The target is a putative quinol monooxygenase from Cupriavidus.

Target sequence: MHAVVVTIEVLPEKRNAFRDAILTNAAQSLAIEPGCFTFDVLESPTEPAFLLYEIYRDAAAFKDHLAMRHFHDFDRATSAWLVSKKVAEYGRLESERLESKP

Starting binder sequence: QHSKKSKKKKEENEIMEIIIEIIIRILYIIIMILEKILKKLEDNGGGDSSTIKIIENIIDFLSDIIEFLVIIKDRLAAQ

In silico complex, binder last:
């Protein structure tokens, strides 16, 4: 499986609006995309910052996500609110050894 | 002979998945171009609102096709 970790910082006054937008995008990804298996949204308790943990079948499924209307709607609505955004992609290893590792 | 026949069907499904993926990527590129055109029209004083609406409708149509093709590609991959 293909893992994507996104770290985002937004303008402080846009924190609540971004939270609503990303939760909508996450729900739509899970509902519409057959290749999206996980879309976890984490919010910093102190900063206007978010961490997204996404799991896709493979890298092609992630490219499909980037082509979906709900992603474009999200990106168009939120792009001016971003202070920073970092996207990191990983191959997810599937074993009980990994689940016990942290 | 039967092994060759089964291998041919799996290869045909894999080719169809690749073709569908290429179509999805082309449609995505077209949408990105249309969104850039839309942005320029809005920035330059809004142009003709009828033209903006037509472009928005085309983007919606292509997006519907992409969503459909992604589902079809997934079903082929699940075989």
């Amino acid at each position: 499986m293909h893992a994507v970790v996104v770290t985002i910082e937004v303008l402080p006054e846009k924190r609540n609006a971004f939270r609503d937008a990303i939760l909508t995008n996450a729900a739509q990804s899970l509902a519409i995309e057959p290749g999206c298996f996980t879309f976890d949204v984490l919010e910093s308790p102190t900063e206007p910052a978010f961490l997204l943990y996404e799991i896709y079948r493979d890298a092609a499924a992630f490219k499909d996500h980037l082509a979906m209307r709900h992603f474009h709607d999200f990106d168009r609505a939120t792009s001016a609110w971003l202070v920073s955004k970092k996207v990191a992609e990983y191959g997810r290893l599937e074993s009980e050894r990994l689940e016990s590792k942290p | 002979q039967h092994s060759k026949k089964s291998k041919k069907k799996k290869e045909e499904n894999e080719i169809m998945e690749i073709i569908i993926e290429i179509i999805i990527r082309i449609l995505y590129i077209i949408i990105m171009i249309l969104e850039k055109i839309l942005k320029k029209l809005e920035d330059n004083g809004g142009g003709d609102s009828s033209t903006i609406k037509i472009i928005e409708n085309i983007i919606d149509f292509l997006s519907d096709i992409i969503e459909f093709l992604v589902i079809i590609k997934d079903r082929l991959a699940a075989q």

All structures are computed, and every statement about binding is inferred from them rather than measured.

## Mutant 1: glutamate 67 to lysine

For the glutamate 67 to lysine variant, predicted binding deteriorates sharply. In the starting design, the first template, Glu67 on the binder's second helix rests against target Met68, whereas the mutant cannot be placed reliably on the target. Repulsion between the lysine and nearby target Arg69 may be responsible.

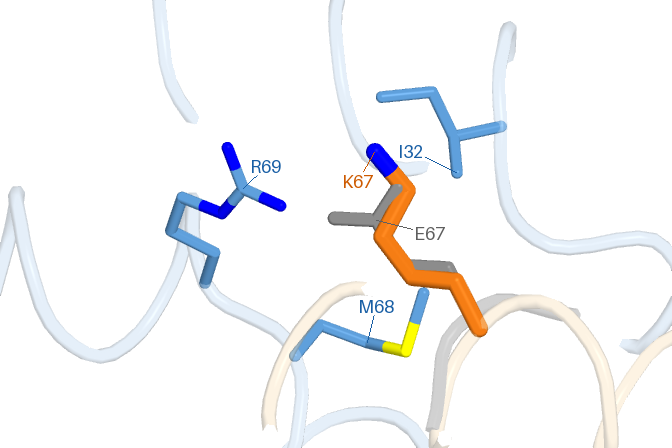
Glutamate 67 to lysine is overlaid on the template's pose near target Ile32, Met68 and Arg69, with the old side chain gray, the new one orange and target residues blue. These views use one predicted model apiece and draw its polar contacts as dashes; the description keeps to bonds found in a majority of the models.

## Mutant 2: glutamate 21 to tyrosine

Changing glutamate 21 to tyrosine brings a steep decline in predicted binding. Glu21, on the binder's first helix, only grazes target Ala60, yet the mutant has no dependable binding pose. The aromatic ring may fit poorly here, but so slight a contact does not explain the loss.

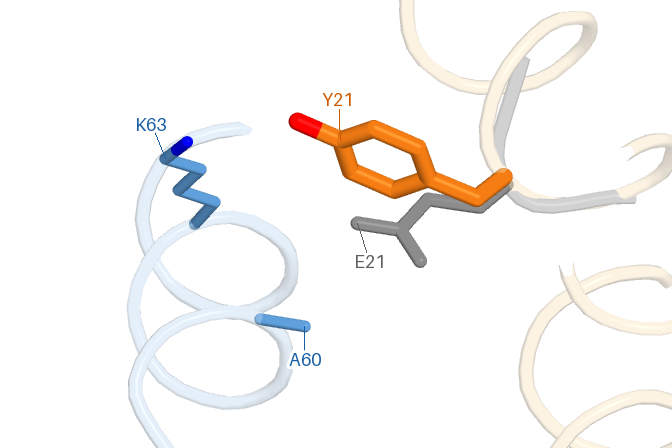
Glutamate 21 to tyrosine is overlaid on the template's pose near target Ala60 and Lys63.

## Mutant 3: serine 63 to phenylalanine

Serine 63 to phenylalanine seems to help predicted binding greatly. From the binder's second helix, Ser63 touches only target Arg69, while Phe63 lies against target Met68, Arg69 and His72. The broad ring probably covers surface that serine leaves exposed, and it suits methionine, arginine and histidine alike as a packing partner.

Elsewhere, binder Glu35 gains packing and a hydrogen bond with target His72, while binder Tyr28 stops packing against target Leu66 and His72. This mutant becomes the template.

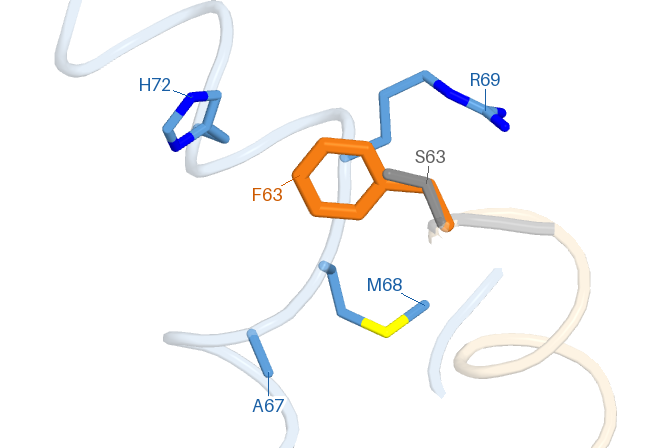
Serine 63 to phenylalanine is shown with target Ala67, Met68, Arg69 and His72.

## Mutant 4: glutamate 67 to arginine

With glutamate 67 changed to arginine, modelled binding deteriorates severely. Binder Glu67 now sits against target Ile32 and Met68, but the mutant yields no trustworthy complex. Both basic replacements fare alike, which suggests that positive charge is unwelcome so near target Arg69.

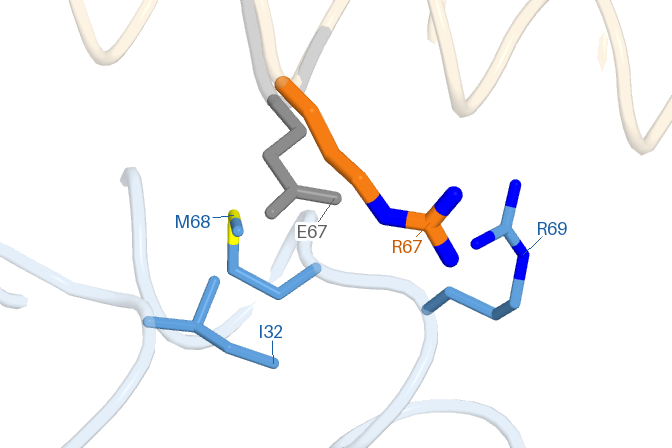
Glutamate 67 to arginine is overlaid on the template's pose near target Ile32, Met68 and Arg69.

## Mutant 5: isoleucine 71 to glutamine

Introducing isoleucine 71 to glutamine produces no real shift in predicted binding. Ile71, on the binder's second helix, brushes target Pro34. Gln71 packs against that proline and hydrogen bonds to the backbone of target Ile32, but the bond may only replace those the amide makes with water. The template keeps isoleucine.

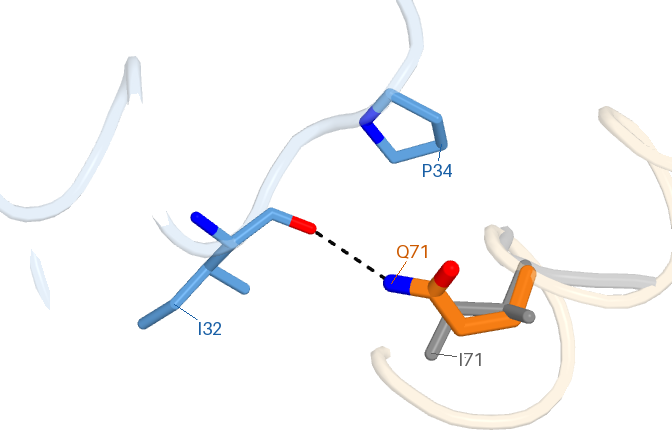
Isoleucine 71 to glutamine is shown with target Ile32 and Pro34.

## Mutant 6: isoleucine 66 to lysine

Isoleucine 66 to lysine appears to hurt predicted binding badly. Ile66, on the binder's second helix, makes a nonpolar contact with target Ala67, and the mutant finds no convincing pose. Burying a charge against an alanine methyl group is probably costly.

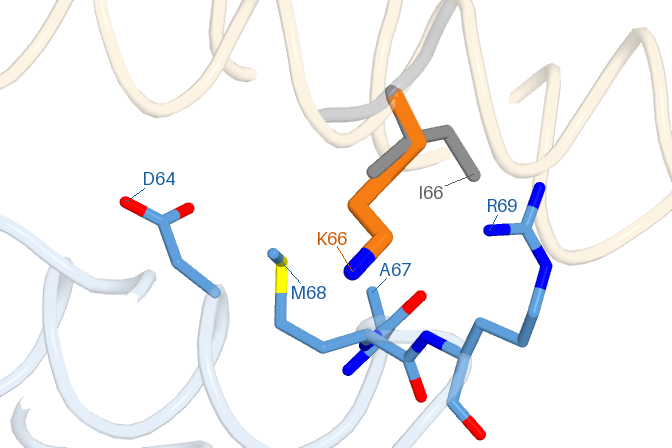
Isoleucine 66 to lysine is overlaid on the template's pose near target Asp64, Ala67, Met68 and Arg69.

## Mutant 7: isoleucine 24 to leucine

For the isoleucine 24 to leucine variant, binding is expected to deteriorate. Ile24, on the binder's first helix, lightly touches target Asp64 and Ala67, while Leu24 keeps only the faint contact with Asp64. The two side chains are isomers, so shape probably matters here, although the lost contact is too marginal to be a full explanation.

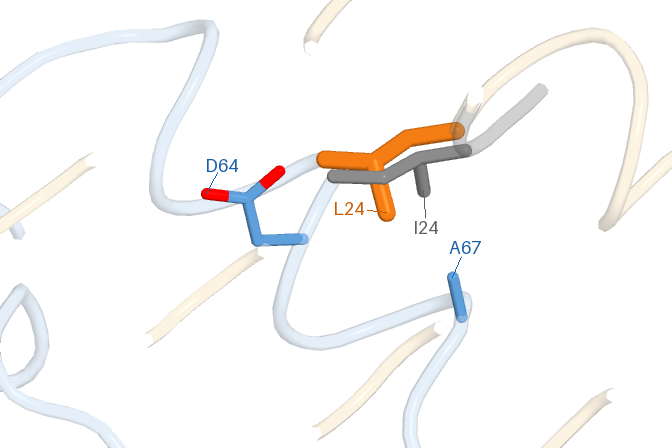
Isoleucine 24 to leucine is shown with target Asp64 and Ala67.

## Mutant 8: isoleucine 65 to threonine

Changing isoleucine 65 to threonine leaves predicted binding about where it was. Neither side chain makes lasting contact with the target from this position on the binder's second helix, so the added polarity apparently matters little. The mutation is not retained.

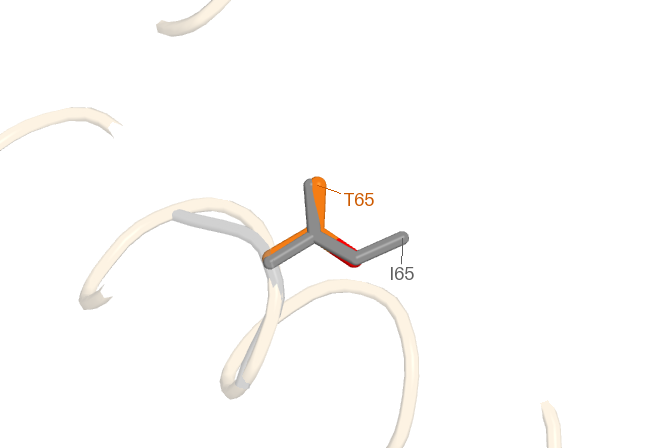
Isoleucine 65 to threonine is shown, with no target residue close enough to draw.

## Mutant 9: aspartate 64 to lysine

Aspartate 64 to lysine seems to matter little for predicted binding. Asp64, on the binder's second helix, forms a salt bridge with target Arg69, whereas Lys64 has no steady partner on the target. The bridge may be worth little in water, and the flexible lysine may simply turn away. The template keeps aspartate.

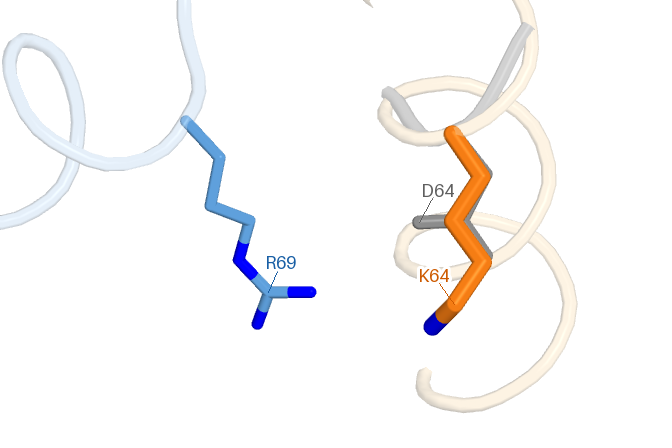
Aspartate 64 to lysine is shown with target Arg69.

## Mutant 10: aspartate 74 to glycine

For the aspartate 74 to glycine variant, predicted binding improves. Asp74, late in the binder's second helix, packs against target Pro34 and forms a salt bridge with target Arg57, both in loops. Gly74 only skims them.

New packing appears between binder Glu21 and target Ala60, binder Val70 and target Met68, and binder Ala77 and target Arg57, although Val70 loses target Pro34. Removing the side chain may let the binder settle into a fit worth more than the salt bridge. This mutant becomes the template.

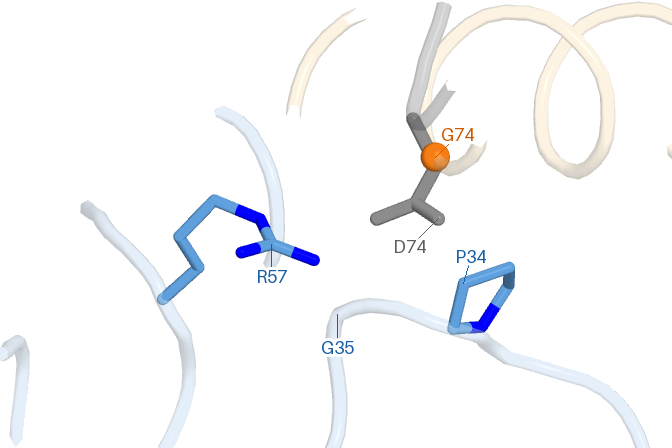
Aspartate 74 to glycine is shown with target Pro34, Gly35 and Arg57.

## Mutant 11: isoleucine 66 to arginine

Introducing isoleucine 66 to arginine causes a large decline in computed binding. Binder Ile66 still rests on target Ala67, and the mutant's placement is uncertain. As with lysine, a long, charged side chain seems a poor substitute at this nonpolar contact.

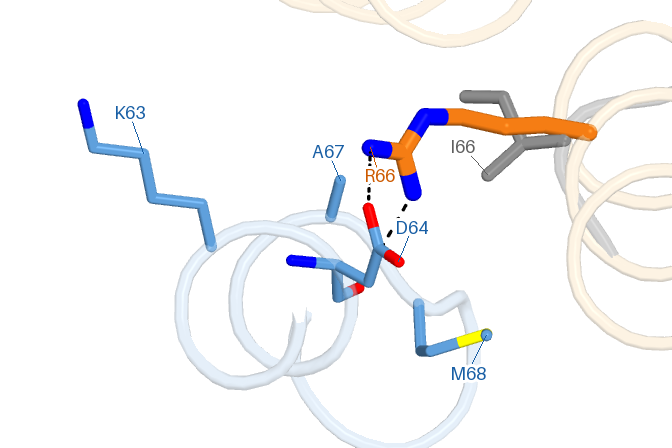
Isoleucine 66 to arginine is shown with target Lys63, Asp64, Ala67 and Met68.

## Mutant 12: glutamate 35 to aspartate

Glutamate 35 to aspartate appears to make little difference to predicted binding. Glu35, on the binder's first helix, hydrogen bonds to target His72, which the shorter Asp35 scarcely reaches. That bond therefore seems dispensable. Glutamate stays in the template.

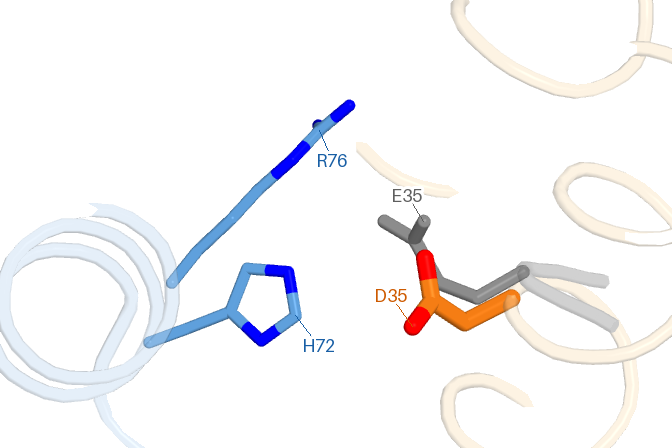
Glutamate 35 to aspartate is shown with target His72 and Arg76.

## Mutant 13: lysine 73 to tyrosine

With lysine 73 changed to tyrosine, predicted binding deteriorates greatly. Lys73, on the binder's second helix, forms a salt bridge with target Asp64, while Tyr73 makes no persistent target contact. Binder Glu21 also ends up near that aspartate, so the mutation probably trades an attraction for a repulsion.

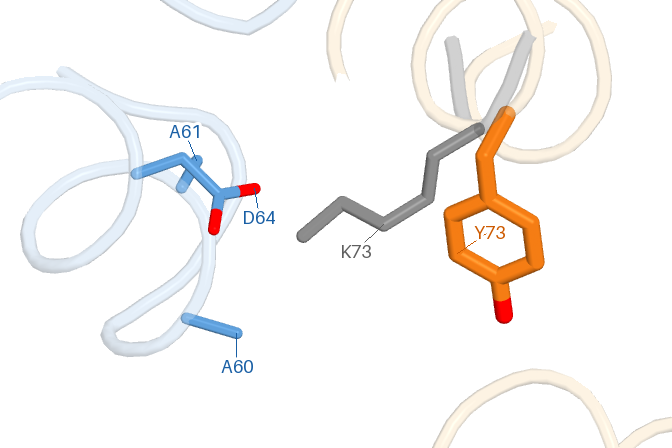
Lysine 73 to tyrosine is shown with target Ala60, Ala61 and Asp64.

## Mutant 14: glycine 46 to lysine

Changing glycine 46 to lysine gives no appreciable shift in modelled binding. The position lies in the binder's loop, and neither residue engages the target steadily, which probably explains the tolerance. The template is unchanged.

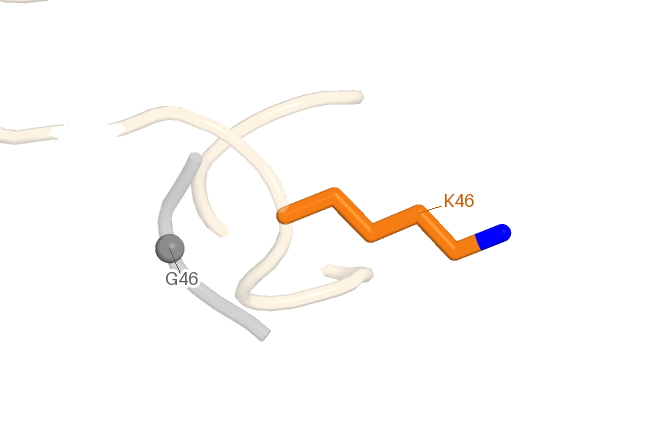
Glycine 46 to lysine is shown with the template overlaid on the mutant's pose and no target residue close enough to draw.

## Mutant 15: isoleucine 71 to glutamine

On the template carrying Gly74, isoleucine 71 to glutamine seems not to matter for predicted binding. Binder Ile71 grazes target Ile32 and Pro34, and Gln71 again bonds to the backbone of the former and packs against the latter. The added contacts bring no evident benefit, and isoleucine stays.

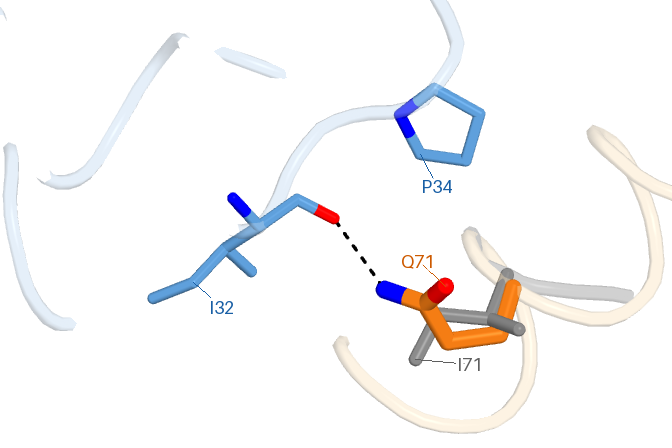
Isoleucine 71 to glutamine is shown again with target Ile32 and Pro34.

## Mutant 16: lysine 39 to aspartate

For the lysine 39 to aspartate variant, predicted binding persists almost unchanged. Neither residue holds a target contact from this site on the binder's first helix, and the reversed charge forms no stable pair with nearby target Arg76. The mutation is not adopted.

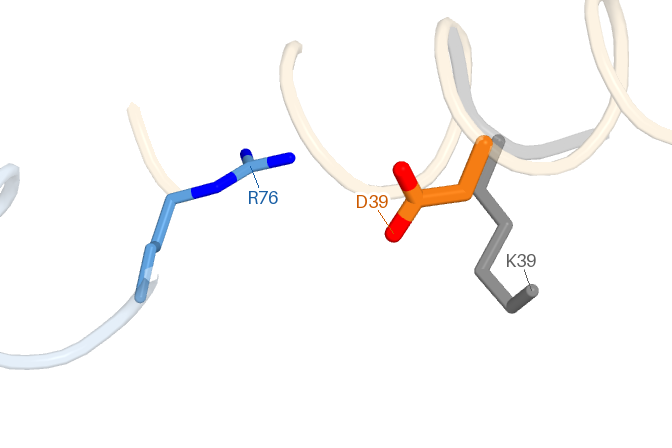
Lysine 39 to aspartate is shown with target Arg76.

## Mutant 17: isoleucine 65 to threonine

Introducing isoleucine 65 to threonine into the current template yields essentially no shift in predicted binding. As before, neither binder side chain has a stable contact with the target, and isoleucine is kept.

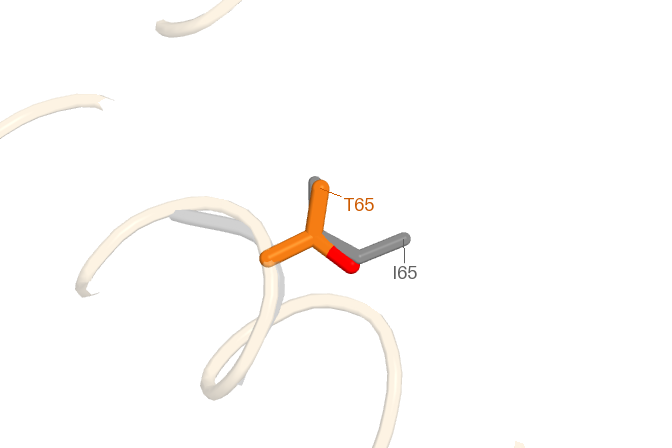
Isoleucine 65 to threonine is shown again, with no target residue near enough to draw.

## The final design and the target's preferences

The best design combines serine 63 to phenylalanine with aspartate 74 to glycine. It is predicted to bind far better than the starting design, and its interface is modelled with confidence.

Final binder sequence: QHSKKSKKKKEENEIMEIIIEIIIRILYIIIMILEKILKKLEDNGGGDSSTIKIIENIIDFLFDIIEFLVIIKGRLAAQ

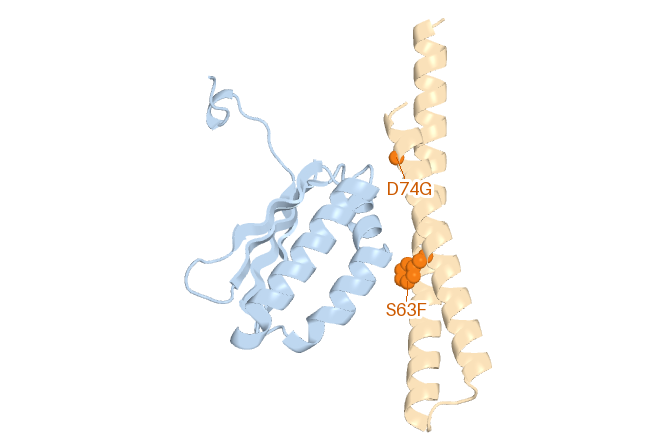
The final complex is shown with the target pale blue, the binder pale orange and the mutated positions as orange spheres.

The predictions favor an interface carried mainly by the binder's second helix. They favor an aromatic ring at binder position 63 against target Met68, Arg69 and His72, nonpolar isoleucine at 66 against target Ala67, glutamate at 67 beside target Ile32 and Met68, and lysine at 73 paired with target Asp64. At binder position 74, glycine is preferred to aspartate. Binder Arg25, Tyr28, Asp60, Val70 and Ala77 also contact the target, but their preferences are untested.

The predictions disfavor basic side chains at binder positions 66 and 67, tyrosine at 21 or 73 and, less strongly, leucine at 24. They tolerate the substitutions tried at 35, 39, 46, 64, 65 and 71. Polar contacts need to be judged individually: the salt bridge to target Asp64 appears important, while the one to target Arg69 appears expendable and the one to target Arg57 seems worth giving up for better packing.